Designing a small binder for a bacterial DUF5655 protein

The target was a bacterial protein containing a DUF5655 domain, and the binder was a helical miniprotein of 65 residues.

Target sequence: MELILEEESISANSMKNCHKIMLDIFGDDVRLVKYWGPVQMNVFYLEYHYSPCDYKIILECERGFIVIKVQNTDGDVFRPSMLFPEAKHFHYAAVEKDVLQLTELTRKAIKENLIIFEPA

Starting binder: DDIAFYFWFYIDAGADKNPEARRLALRFLEVANDDGDSPEGRAEMREILAQMHVIVMRTLAEAAA

Predicted complex (target, then binder):
């Protein structure tokens, strides 16, 4: 599906940039399947289907901070912060280098077979 | 991180819709991306927030009059 936001705002631009980076990093392996927001305090949610492994990749933003989760078909979860020291800092949706870093770490975990899923 | 909280507080309070404050907000994000980890960059970000504060509070005061 396409990301369609009705207003132009700094918050909406940050959400669009997160989406662009997800598509840039993962390419044809992901497609957007669900989204909400943005609402006040830069709160939004982007959900993708990752076709090679049938994962959900969920990018959530709360008060400007992003978290990425990977879920398998059983609903077990992985976050890059579970594995990478670099992912344990706050990452901001409006800061391109932060979104790139967190997305690249997520891709690395998947491609290098590093994920140990935990029950949700 | 107080800087991120106040940034979005001012955006929601109207900085995104005031041309002068919006220009400051875009500059804030540029500094955050280019130099946000250094003491100099963070000092500039705080100075920008102080300027956004003045504009937003003035705008709110005018609307309440």
């Amino acid at each position: 599906m396409e990301l369609i936001l009705e207003e132009e705002s700094i918050s909406a631009n940050s959400m669009k940039n997160c989406h662009k980076i997800m598509l840039d990093i993962f390419g044809d392996d992901v497609r957007l399947v669900k989204y909400w927001g943005p609402v006040q305090m830069n709160v939004f949610y982007l959900e993708y289907h990752y076709s090679p492994c049938d994962y959900k990749i969920i990018l959530e933003c709360e008060r400007g901070f992003i978290v990425i989760k990977v879920q398998n078909t059983d609903g077990d979860v992985f976050r890059p912060s579970m594995l990478f020291p670099e992912a344990k800092h706050f990452h901001y949706a409006a800061v391109e280098k932060d979104v790139l870093q967190l997305t690249e770490l997520t891709r690395k975990a998947i491609k290098e077979n590093l994920i140990i899923f935990e029950p949700a | 991180d107080d800087i991120a909280f106040y940034f979005w507080f001012y955006i929601d309070a109207g900085a995104d819709k005031n041309p002068e404050a919006r220009r400051l907000a875009l500059r804030f994000l540029e500094v955050a991306n280019d130099d946000g980890d250094s003491p100099e960059g963070r000092a500039e970000m705080r100075e920008i927030l102080a300027q956004m504060h003045v504009i937003v509070m003035r705008t709110l005061a005018e609307a309440a009059a």

The site, mostly loops with some helix, took in target residues E8 to S11, Q40 to N42, R63, G64 and parts of F90 to K97. The binder faced it with its first two helices and nearby loops. Nothing was measured: every structure and outcome here came from a computer model. Each round modified the baseline, the best design so far, and substitutions always refer to the binder.

Round 1. A4N/D16I changed A4, which rested against target Y92, and D16, which lay along target S9 and I10 and hydrogen-bonded to the I10 backbone. The predicted grip loosened greatly. The model could not place the binder reliably. Isoleucine cannot form a side-chain hydrogen bond, a possible cause, though the two changes were not separated.

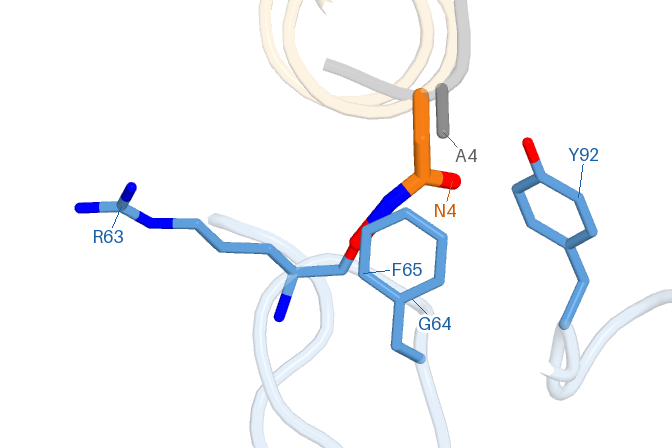
A4N near target R63, G64 and Y92, with the old side chain gray, the new one orange and target residues blue. Dashes in these pictures mark polar contacts in a single prediction; the text counts only contacts that most of the models share.

Round 2. R22A shortened a second-helix arginine that only grazed target I10 and N13. The modelled variant seemed a weaker binder. A22 had no lasting contact, and binder D16 lost both its contact with target S9 and its bond to the I10 backbone. The arginine may have helped hold that loop in position.

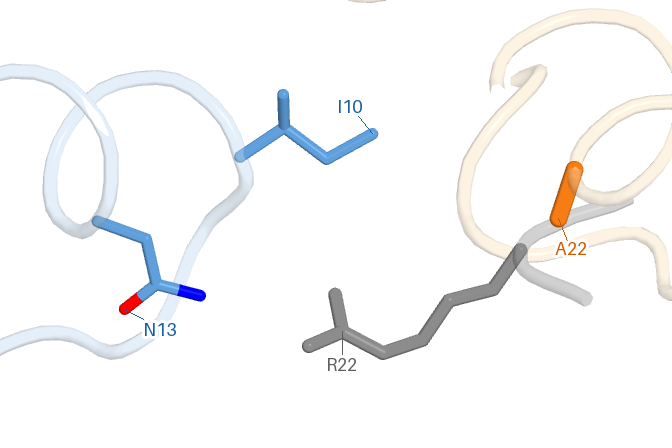
R22A beside target I10 and N13.

Round 3. A4M/D12E/R22F/A32G altered the binder's contacts with target Y92 (A4) and with Q40 and the M41 backbone (D12), along with two marginal ones, R22 near I10 and N13 and A32 near V95 and K97. By prediction, it bound far worse. No dependable complex emerged. Lengthening D12 could have misplaced its hydrogen bond, and glycine could have destabilized the second helix.

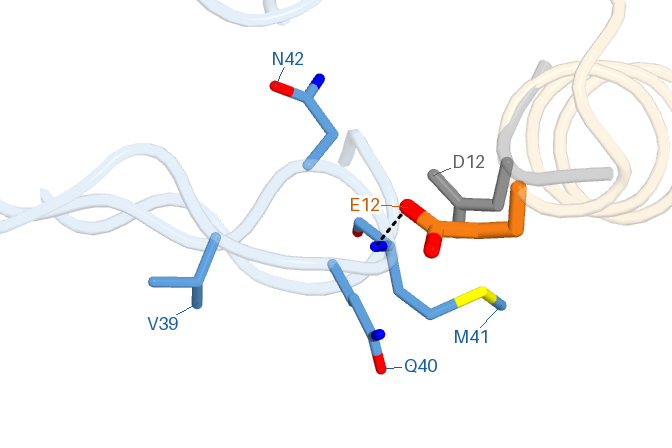
D12E with target V39, Q40, M41 and N42.

Round 4. D16S/D37K replaced the aspartate bonded to the target's I10 backbone and the one forming a salt bridge with target K97. The pair was expected to lower affinity. K37 found a new partner in target D98, while S16 fell out of contact. Serine was probably too short to reach, and the new salt bridge evidently did not compensate.

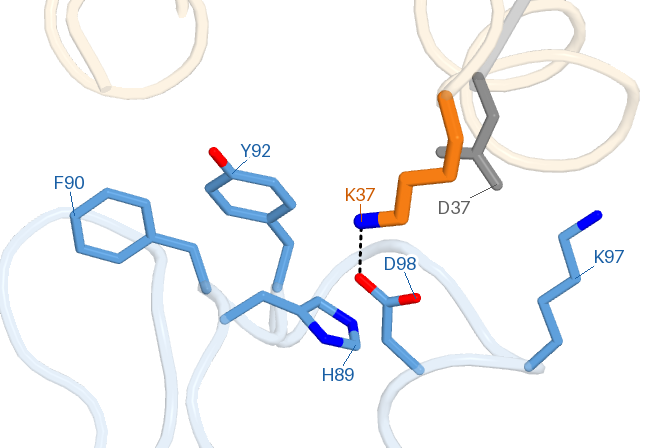
D37K among target F90, Y92, K97 and D98.

Round 5. F9A/I11M/D16N/N33D changed F9 and I11, which brushed target M41 and I10 respectively, plus two backbone-binding residues, D16 at target I10 and N33 at target E96 and K97. The combination severely impaired predicted binding. Its position on the target was uncertain. Aspartate lacks asparagine's hydrogen-bond donor and may have been repelled by E96, one of several possible causes.

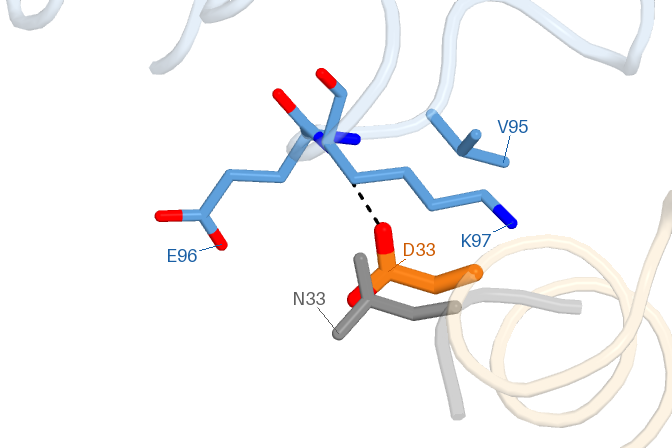
N33D beside target V95, E96 and K97.

Round 6. D16E added one methylene to the acid lying against target S9 and I10. The computed grip tightened, and this became the baseline. E16 kept the same contacts, including the bond to the I10 backbone, so they did not explain the gain. Perhaps the longer side chain reached that backbone with less strain.

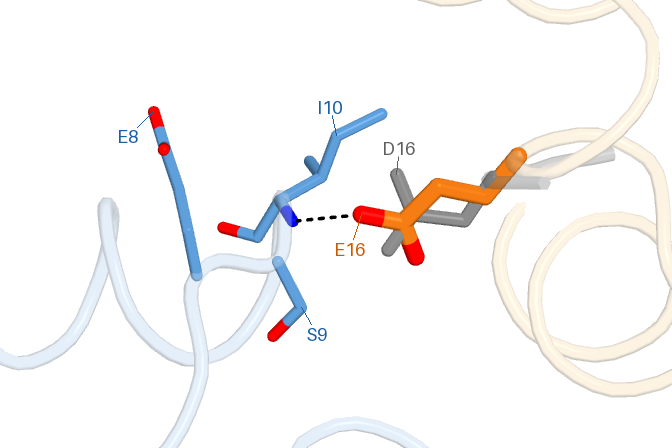
D16E alongside target E8, S9 and I10.

Round 7. F9I/E16R replaced the phenylalanine at the edge of target M41 and the glutamate bonded to the I10 backbone. In the model, this looked a much weaker binder. It had no trustworthy docked position. Arginine's side chain cannot accept a hydrogen bond from a backbone NH, as glutamate presumably did, although F9I may also have contributed.

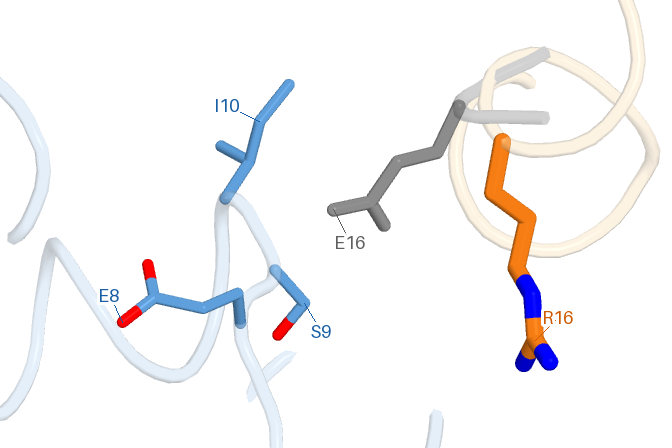
E16R alongside target E8, S9 and I10.

Round 8. F9L/L29Q/N33G/D37E changed F9 near target M41, L29 against A94, N33 against V95 and bonded to the K97 backbone, and D37 paired with K97. The prediction was for far poorer binding. All four new residues made only glancing contacts, the hydrogen bond and salt bridge vanished, and binder D1 and A4 left target F90 and Y92. This side of the interface seemed to have lost its support.

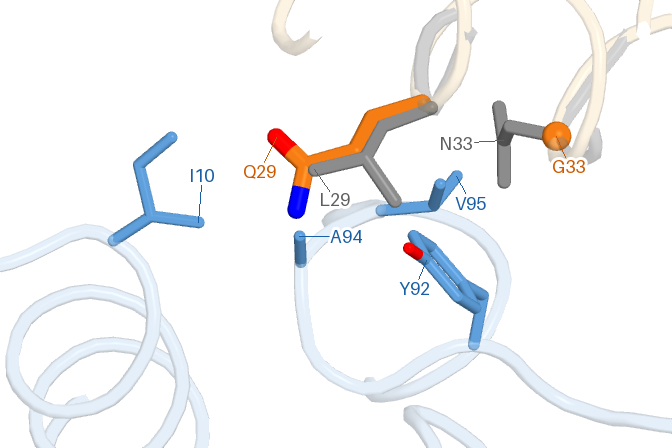
N33G and L29Q near target I10, Y92, A94 and V95, with the old binder superimposed on the new pose.

Round 9. W8F/F9Y/D12S/A32M changed W8, nestled among target I10, S11, M41 and N42, and D12, bonded to the M41 backbone, as well as the peripheral F9 and A32. Expected affinity fell sharply. The model settled on no clear arrangement. Shrinking both W8 and D12 may have left the middle of the site underfilled.

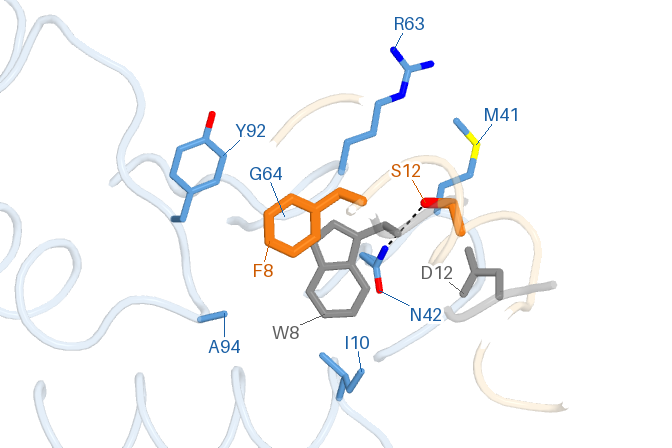
W8F and D12S with target I10, M41, N42 and surrounding residues.

Round 10. A4N/R42Q changed the alanine against target Y92 and a third-helix arginine with no regular target contact. The pair improved predicted binding and was carried forward. N4 stayed against Y92 and added a hydrogen bond to the target's R63 backbone, while binder Q42 remained away and D1 lost target F90. The new bond was a plausible cause, though R42Q could have mattered. In hindsight, D16I looked the likelier problem in round 1.

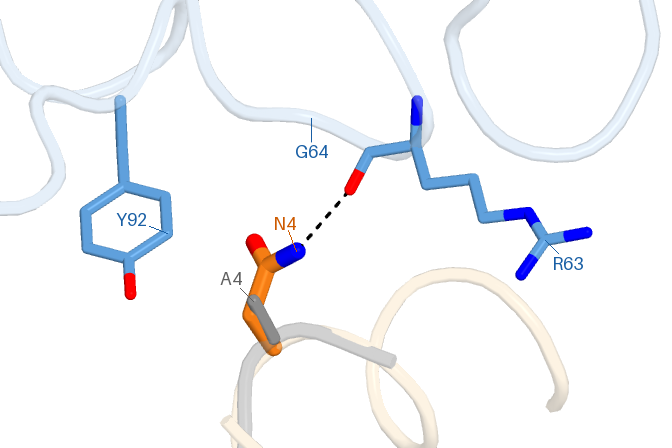
A4N between target R63, G64 and Y92.

Round 11. F5Y/A32K altered F5, which leaned on target M41, and A32, which skimmed V95. The modelled grip loosened. Y5 reached target R63 as well as M41, and K32 lay against Y92 and V95. Binder W8 gained a hydrogen bond to Y92, and L26 and L29 settled against target I10 and A94, but N4 lost its bond to R63. That loss may have outweighed the additions, though the contacts gave no clear answer.

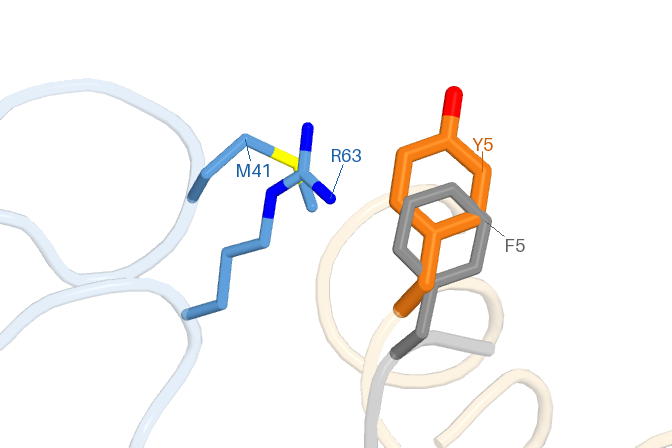
F5Y beside target M41 and R63.

Round 12. D12N neutralized the aspartate that touched target Q40 and bonded to the M41 backbone. The variant appeared, computationally, a far weaker binder. N12 still touched Q40, but the hydrogen bond was gone. With the shape nearly unchanged, the likely explanation was that this backbone needed the stronger acceptor a charged carboxylate provides.

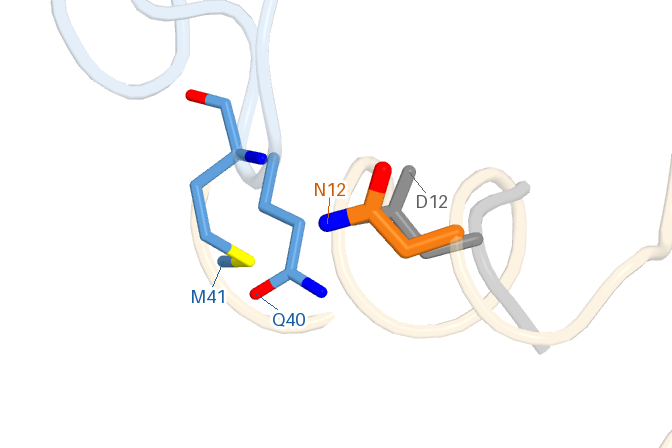
D12N beside target Q40 and M41.

Round 13. I11T/L29I/A32V/D37E changed residues that by then touched the target only lightly: I11 and L29 at I10, A32 at V95 and D37 at K97. The model suggested much worse binding. It offered no reliable complex, and such faint contacts explained little. Threonine, isoleucine and valine all branch at the beta carbon, which may have strained the helices or their packing.

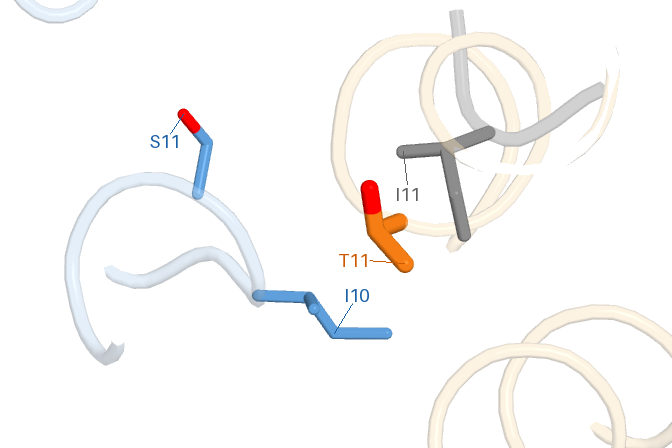
I11T near target I10 and S11, with the variant superimposed on the earlier design's pose.

Round 14. W8Y/D12P replaced the tryptophan spanning target I10, S11, M41 and N42 and the aspartate bonded to the M41 backbone. The pair was expected to reduce affinity greatly. No convincing placement was found. Proline removes the carboxylate and tends to disrupt helices, so the effect of tyrosine could not be judged separately.

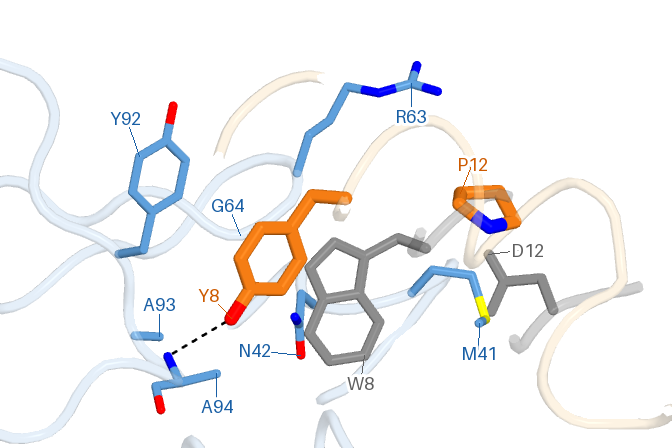
W8Y and D12P with target M41, N42, R63 and Y92.

Round 15. D1T/E16R/A32V/D37E changed D1, by then free of the target, E16 at the target's I10 backbone, and A32 and D37 on the fringes of V95 and K97. Computed binding suffered badly. The docking was again unresolved. E16R, shared with round 7, was a natural suspect, but A32V and D37E had also both featured in round 13.

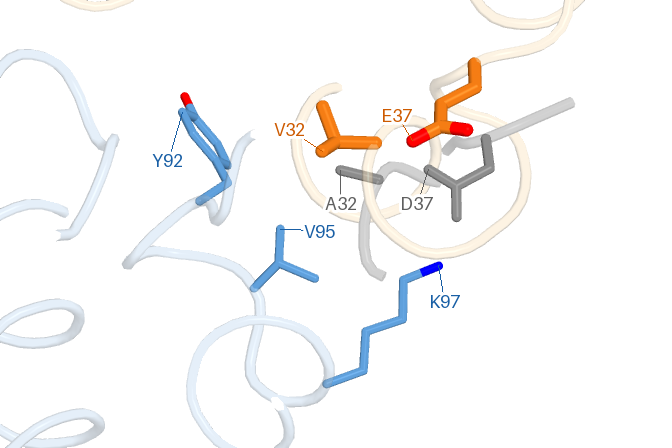
A32V and D37E near target Y92, V95 and K97.

Round 16. N4H/F5Y/A50D/T59S changed N4, against target Y92 and bonded to the R63 backbone, F5 against M41, and two third-helix residues away from the interface. The predicted grip tightened, giving a new baseline. H4 kept Y92 but gave up the hydrogen bond, Y5 touched M41 and R63, and D50 and S59 stayed clear. Binder D2 gained a hydrogen bond to Y92, while L26 and L29 met target I10 and A94. Better overall seating may have helped, but no single substitution could be credited, especially as F5Y had also appeared in round 11.

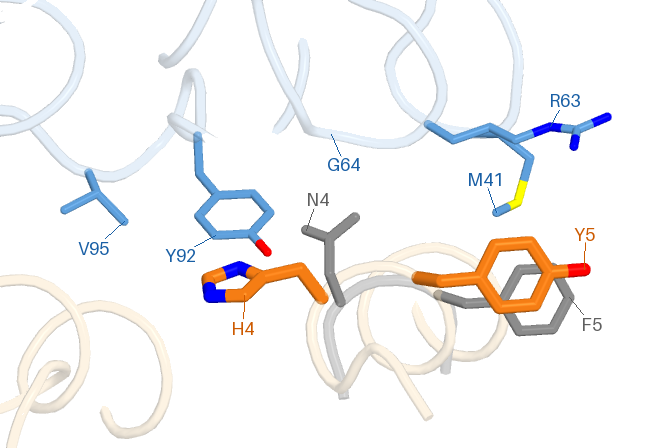
N4H and F5Y with target M41, R63 and Y92.

Round 17. Y5R replaced the tyrosine resting on target M41 and R63. The modelled variant seemed about equal as a binder, and the baseline stayed. R5 sat close to the like charge of R63 and no longer lay against M41. The contacts did not explain this tolerance, though a flexible side chain might have eased the repulsion.

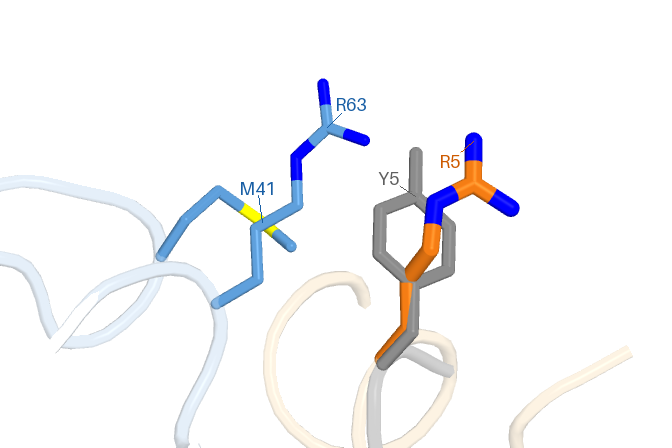
Y5R beside target M41 and R63.

The best design came from round 16 and carried A4H/F5Y/D16E/R42Q/A50D/T59S relative to the start. It was predicted to bind far better than the starting binder, with a confidently modelled interface.

Final binder: DDIHYYFWFYIDAGAEKNPEARRLALRFLEVANDDGDSPEGQAEMREILDQMHVIVMRSLAEAAA

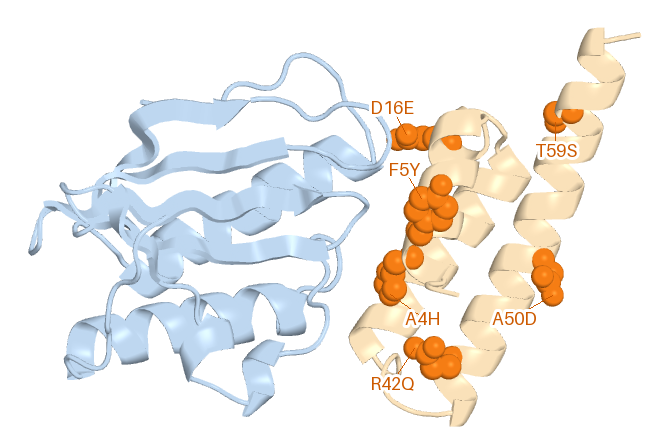
The final complex, with the target pale blue, the binder pale orange and side chains that differ from the start as orange spheres.

The predictions favored two acidic binder side chains aimed at the target's backbone: aspartate at position 12 for M41, and glutamate, ahead of aspartate, at position 16 for I10. Between these target residues lay binder W8, whose large ring also touched S11 and N42, although it was never tested alone. Toward the other end of the site, binder D2 and H4 met target Y92, and N33 offered a polar amide to the backbone of A94 and E96. Binder L26 and L29 supplied hydrophobic contact with target I10 and A94. Position 5 accepted either tyrosine or arginine.

The clearest things to avoid, according to the model, were neutralizing binder D12 and trimming R22 to alanine, despite its slight direct contact. Every variant without an acid at position 16, or with W8, F9, A32, N33 or D37 replaced, also fared worse, but those changes always came with others and remain weaker warnings.